# Changing a minibinder against a Heliorestis convoluta protein

The target is a nucleotidyltransferase domain-containing protein from Heliorestis convoluta.

Target sequence: MLPYEKDINKIRSQLIEKFNPIDIILFGSCAKKRVRRGSDIDLCIIISTKNKRETTMEMYLAIESDIDIDFVLFTPDEWLTYKEDLTTFAGLIHRTGVSILDRYSEI

Starting binder, 83 residues: SAEAERRVRYLVRLIRKAIIVAFTSSDERMIGRPLPPETRAYYERKRAAGRARLAELEERARDASPEGIRELERFVQELAAVQ

The two are predicted to dock like this:
Amino acid sequence: MLPYEKDINKIRSQLIEKFNPIDIILFGSCAKKRVRRGSDIDLCIIISTKNKRETTMEMYLAIESDIDIDFVLFTPDEWLTYKEDLTTFAGLIHRTGVSILDRYSEI
Amino acid sequence: SAEAERRVRYLVRLIRKAIIVAFTSSDERMIGRPLPPETRAYYERKRAAGRARLAELEERARDASPEGIRELERFVQELAAVQ
Repeated sequence: MLPYEKDINKIRSQLIEKFNPIDIILFGSCAKKRVRRGSDIDLCIIISTKNKRETTMEMYLAIESDIDIDFVLFTPDEWLTYKEDLTTFAGLIHRTGVSILDRYSEI
Repeated sequence: SAEAERRVRYLVRLIRKAIIVAFTSSDERMIGRPLPPETRAYYERKRAAGRARLAELEERARDASPEGIRELERFVQELAAVQ
């Protein structure tokens, strides 16, 4: 069973419905399957926006979850610029994370 | 009331996230670039000050009064406006 599987799929569905992101990438402890008590769900969101700070606040207001979420947002241009640079956070996320724009499951 | 108590808990949770959003550098949040030590210390102090103010407002809102709730809501707006 994947870590926080039901919770992550509920968050995913809300993100798609309310924000229509270009991609949702699970990273951090959940993606490594090294979840401990109190671990956050780390989500990288690729989304078109003119103000990432405002969009991030809107996500925290709109997305319901029993598990704490940490959102990291990139615009498509930022993602394309940095995702192949393994010295950047985006590069690390691209290398180690898993896209969950499709359903988060083992199969 | 139960609704007022839920509103307080929601606002406190939101403010904790908003402090991080407001007082994390764009470069650090967007691309994870390490910050110079002095700049990192500055943002750490701003986040700590935000948490301290939240603790004060949370105490004043323990009874879920309309005034306590309005103070929490005002802090959310201030944090959302940080450049």

All structures and binding effects described here are predicted by computation, not measured in a laboratory.

## Binder helix 1 and its neighbours

Q: Does Ala18→Gly, in the binder's first helix, leave predicted affinity intact?

A: Yes, it is about the same. The starting design has no dependable placement on the target, and in this trial Gly18 only grazes the target's Met57. The start remains the current lead, on which the next trial builds.

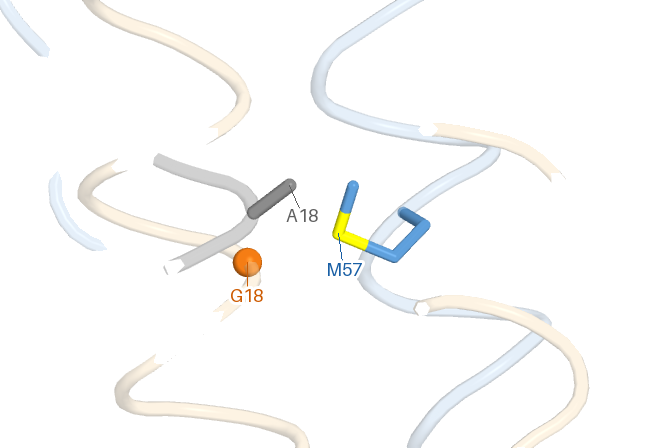
Ala18→Gly beside target Met57, with the old side chain gray, the new one orange and target residues blue. Throughout, dashed lines are the polar contacts of just the one model drawn; some don't hold up in repeat predictions, and the text doesn't count them.

Q: Does the variant with Lys17→Asn, Met30→Pro and Gly32→Phe bind less well than the current lead?

A: Yes, it is predicted to bind less well and is dropped. Proline may disturb helix 2, but neither design has a reliable interface from which to read a cause.

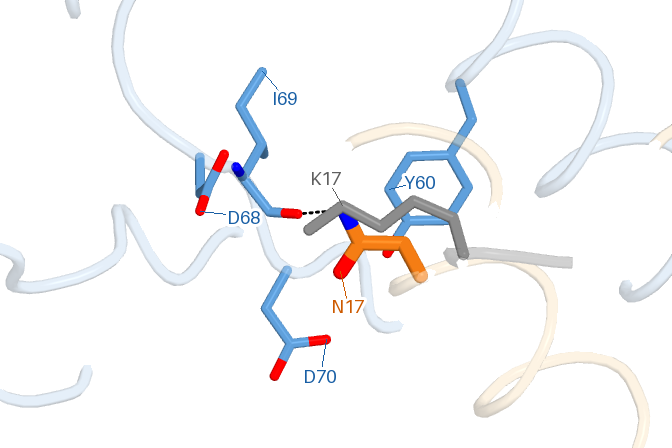
Lys17→Asn with target Tyr60, Asp68, Ile69 and Asp70.

Q: Do Arg13→His, Leu14→Asn and Val82→Ser do anything to binding at all?

A: Yes, they weaken predicted binding and are discarded. Two greasy side chains become polar, in helix 1 and the tail, but the placement stays too uncertain to blame any one change.

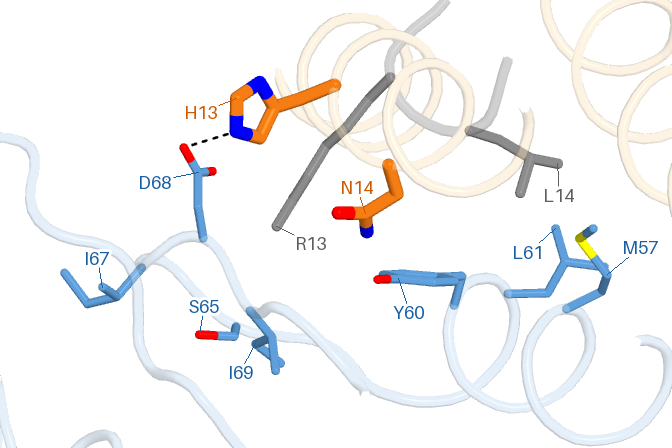
Arg13→His and Leu14→Asn with target Met57, Tyr60, Leu61 and Asp68.

Q: Can you tell me whether Lys17→Trp improves or worsens binding?

A: It worsens modelled binding, so lysine stays. A flexible positive side chain becomes a bulky neutral ring, though no trustworthy contacts show why that matters.

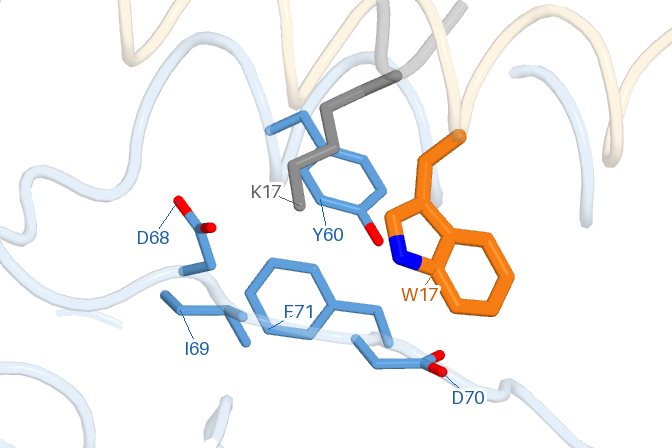
Lys17→Trp with target Tyr60, Asp68, Asp70 and Phe71.

Q: Do Arg13→Phe and Arg33→Ser leave affinity intact?

A: No, predicted affinity drops, and neither is kept. The binder loses positive charge in helix 1 and the loop after helix 2, and still finds no settled position.

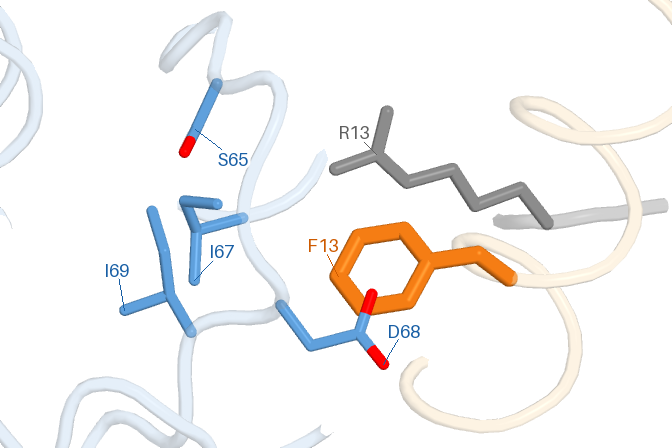
Arg13→Phe with target Ser65, Ile67, Asp68 and Ile69.

Q: Does the variant with Val21→Tyr and Ala22→Glu bind less well than the current lead?

A: Yes, less well in the prediction, so it is set aside. Both changes enlarge side chains late in helix 1, but there are no dependable contacts to explain the loss.

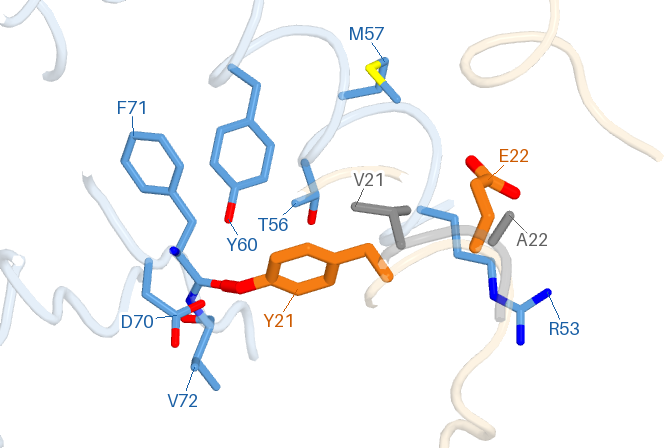
Val21→Tyr and Ala22→Glu with target Arg53, Thr56, Met57 and Tyr60.

## Binder helix 2 and the preceding helix

Q: Do Tyr10→Val, Ala18→Glu and Ile31→Thr do anything to binding?

A: Not really, the trial is predicted to be neutral and the current lead stands. The binder's position remains unresolved, so this says little about what these sites prefer.

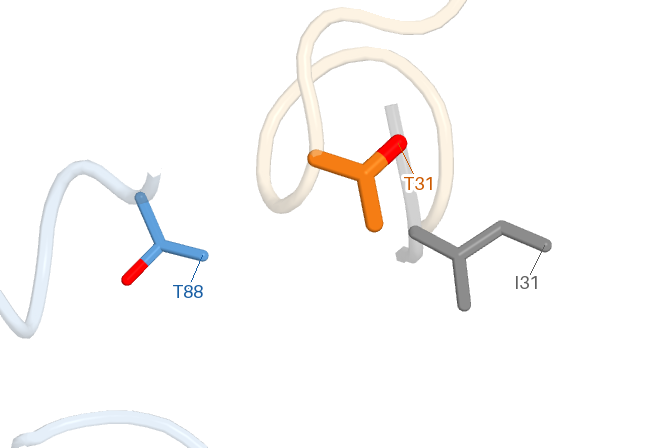
Ile31→Thr near target Thr88, with the old binder laid onto the new pose.

Q: Does Ile31→Phe improve or worsen binding?

A: Neither; it looks neutral in the model. The larger hydrophobic side chain in helix 2 does not settle the binder onto the target, and isoleucine stays.

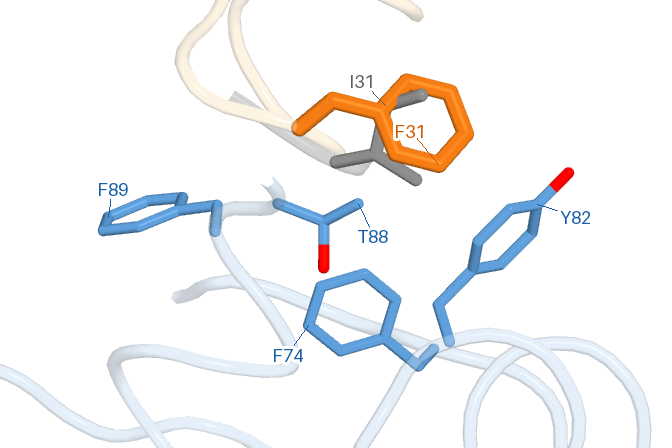
Ile31→Phe with target Phe74, Tyr82, Thr88 and Phe89.

Q: Is affinity intact after Tyr10→Phe, Val21→Met and Met30→Pro?

A: No, computed affinity falls and the changes are dropped. Proline in helix 2 is again a suspect, but it is never tried alone and the interface remains undefined.

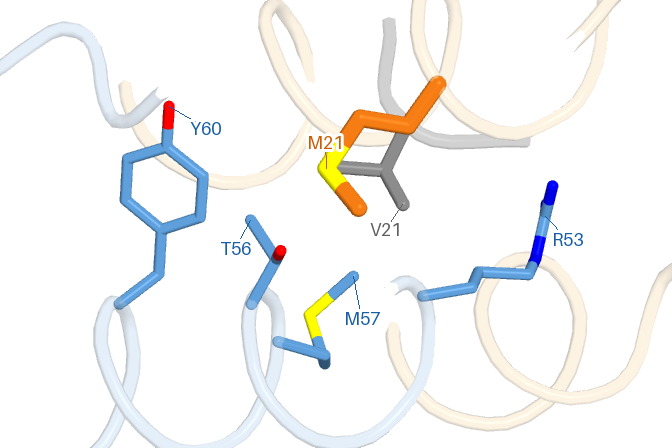
Val21→Met with target Arg53, Thr56, Met57 and Tyr60.

Q: Does the Met30→Tyr variant bind less well than the current lead?

A: No, it is predicted to bind better and becomes the current lead. The binder now has a credible placement, with Tyr30 resting against Val72 and Phe74 on a target strand. The ring plausibly anchors helix 2 on this hydrophobic patch.

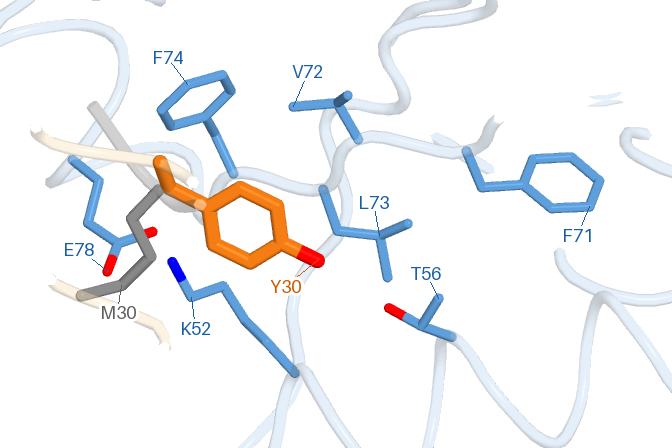
Met30→Tyr with target Phe71, Val72, Leu73 and Phe74.

## The middle of binder helix 1

Q: Do Arg13→Met, Lys17→Arg and Ala18→Leu do anything to binding?

A: Yes, they greatly strengthen predicted binding, and all are carried forward. Lys17 forms a salt bridge with the target's Asp40 and lies against Tyr60. Arg17 keeps those contacts, adds salt bridges to Asp68 and Asp70, and hydrogen-bonds to the backbone of Ile69. Its broad charged tip seems well suited to clustered acids.

Met13 gives up arginine's salt bridge to Asp68 and instead nestles against Ile67 and Asp68. Leu18 extends alanine's contact with Met57 to Tyr60, and the binder's Tyr10 now meets the target's Glu64. The trial cannot divide the credit among the changes.

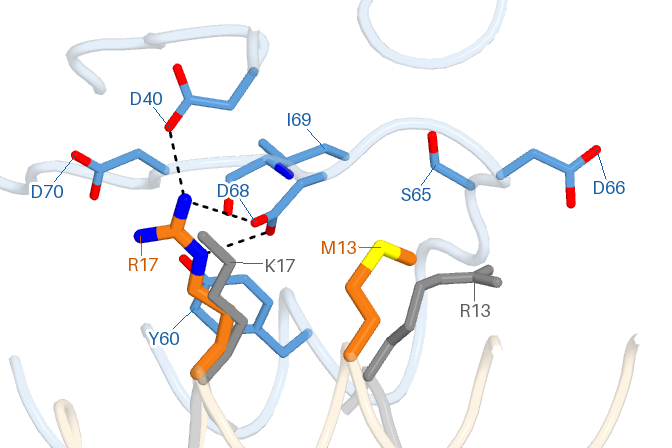
Lys17→Arg and Arg13→Met with target Asp40, Tyr60, Asp68, Ile69 and Asp70.

## Binder helix 3 and the junction of helices 1 and 2

Q: Can you tell me whether Tyr43→Trp improves or worsens binding?

A: Neither, according to the prediction, and it is not kept. Tyr43 in helix 3 only brushes the target's Arg53, and Trp43 makes no lasting contact. The binder's Tyr30 picks up contacts with Thr56 and Leu73, to no clear benefit.

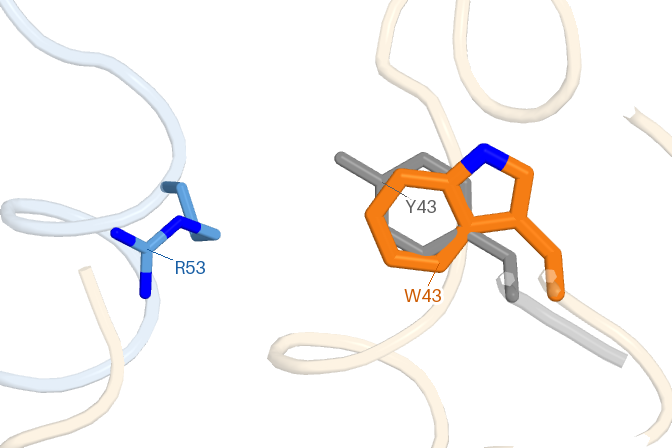
Tyr43→Trp beside target Arg53.

Q: Do Phe23→Trp and Tyr30→Gln leave affinity intact?

A: No, predicted affinity actually increases, making this the current lead. Gln30 loses tyrosine's hydrogen bond to the backbone of the target's Phe71 but still lies against Val72 and Phe74. Its own backbone now hydrogen-bonds to those of Phe89 and Ala90, while the binder's Arg29 settles against Phe89.

The slimmer side chain may let helix 2 sit more snugly. Neither residue at binder position 23 steadily touches the target, though an indirect contribution from Trp23 remains possible.

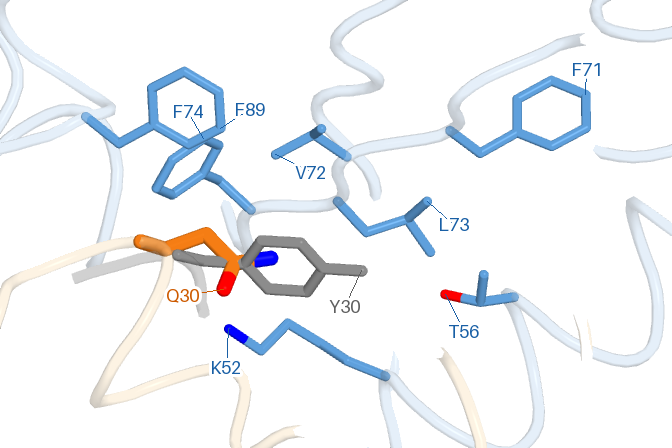
Tyr30→Gln with target Phe71, Val72, Phe74 and Phe89.

## Along binder helices 1, 2 and 4

Q: Does the variant with Tyr10→Glu, Val21→Trp and Val76→Pro bind less well than the current lead?

A: Yes, far less well in the model, and it is discarded. The binder loses its defined position, and each change offers a possible reason. Tyr10 lies against the target's Glu64, which could repel a glutamate. Val21 fits among Arg53, Thr56, Met57 and Tyr60, where tryptophan may be too large. Val76 only skims Leu61, but proline could disrupt helix 4.

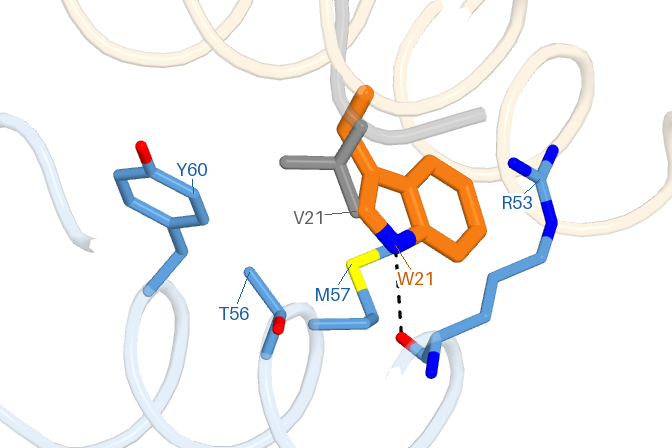
Val21→Trp with target Arg53, Thr56, Met57 and Tyr60.

Q: Does Arg17→Ile do anything to binding?

A: Yes, it weakens predicted binding drastically, so arginine stays. Isoleucine's side chain can neither pair with the target's Asp40, Asp68 and Asp70 nor hydrogen-bond to Ile69, and the binder no longer has a reliable placement. As this change is made alone, it is strong evidence that Arg17 anchors the modelled interface.

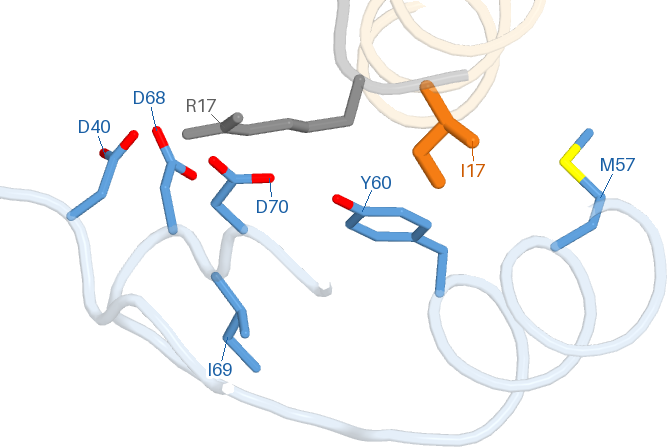
Arg17→Ile with target Asp40, Tyr60, Asp68, Ile69 and Asp70.

Q: Do Leu18→Ile and Ile31→Leu improve or worsen binding?

A: They worsen computed binding and are dropped. Ile18 still touches the target's Met57 and Tyr60, Leu31 adds Phe74 to the existing contact with Tyr82, and the binder's Ala80 reaches Met57. However, the binder's Arg29 and Gln30 lose their packing and backbone hydrogen bond, respectively, with Phe89. Altered branching may shift helix 2, though either change could be responsible.

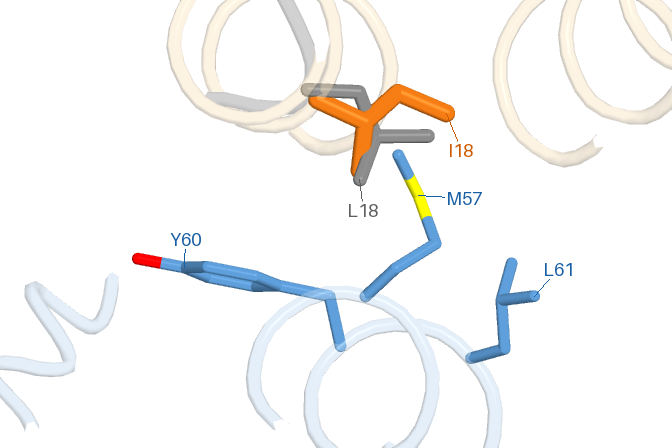
Leu18→Ile with target Met57, Tyr60 and Leu61.

Q: Does Gln30→Leu leave affinity intact?

A: Yes, predicted affinity is about the same, and the current lead stands. Leu30 still covers the target's Val72 and Phe74 and keeps the backbone hydrogen bond to Phe89. It also packs against Phe89 but loses the bond to Ala90, which may be an even trade.

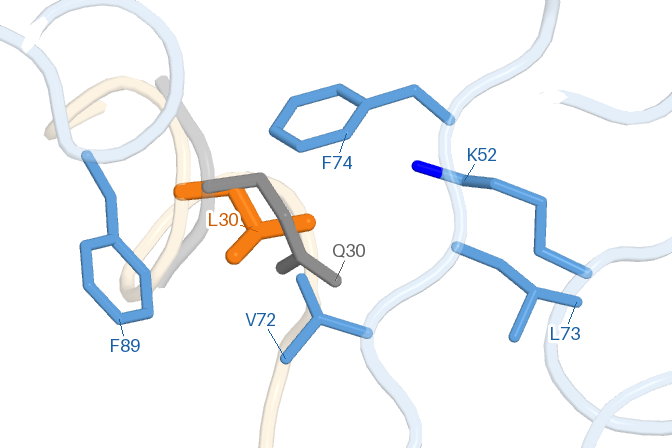
Gln30→Leu with target Val72, Leu73, Phe74 and Phe89.

## What the target wants from a binder

The best design overall carries Arg13→Met, Lys17→Arg, Ala18→Leu, Phe23→Trp and Tyr30→Gln. It is predicted to bind far better than the start, through a well-defined interface.

Final sequence: SAEAERRVRYLVMLIRRLIIVAWTSSDERQIGRPLPPETRAYYERKRAAGRARLAELEERARDASPEGIRELERFVQELAAVQ

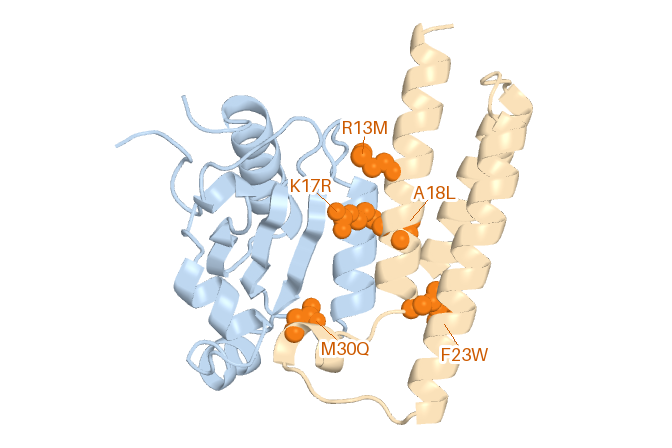
The final complex, with the target pale blue, the binder pale orange and side chains that differ from the start as orange spheres.

Above all, the predictions favor arginine at binder position 17, facing the target's Asp40, Asp68 and Asp70. Around it they favor a hydrophobic face on helix 1, although these residues are not tested singly in the final setting. Met13 lies against target residues 66 to 68, Leu14 and Leu18 against the Met57 and Tyr60 patch, and a compact Val21 between Arg53 and Tyr60.

On helix 2, the predictions favor a side chain at position 30 that covers the target's Val72 and Phe74 while its backbone reaches Phe89. Glutamine and leucine serve about equally. The binder's Arg29 supports this region by touching Phe89 and pairing with Asp70, while Ile31 and Arg33 engage Tyr82. The binder's Asp27 sits near the target's Glu78, a possible repulsion that no trial tests.

The clearest thing to avoid is a neutral, hydrophobic residue at position 17. Larger side chains at 21, glutamate at 10, prolines within helices and the paired isomer swaps at 18 and 31 also accompany weaker predicted binding, though only in trials with several changes.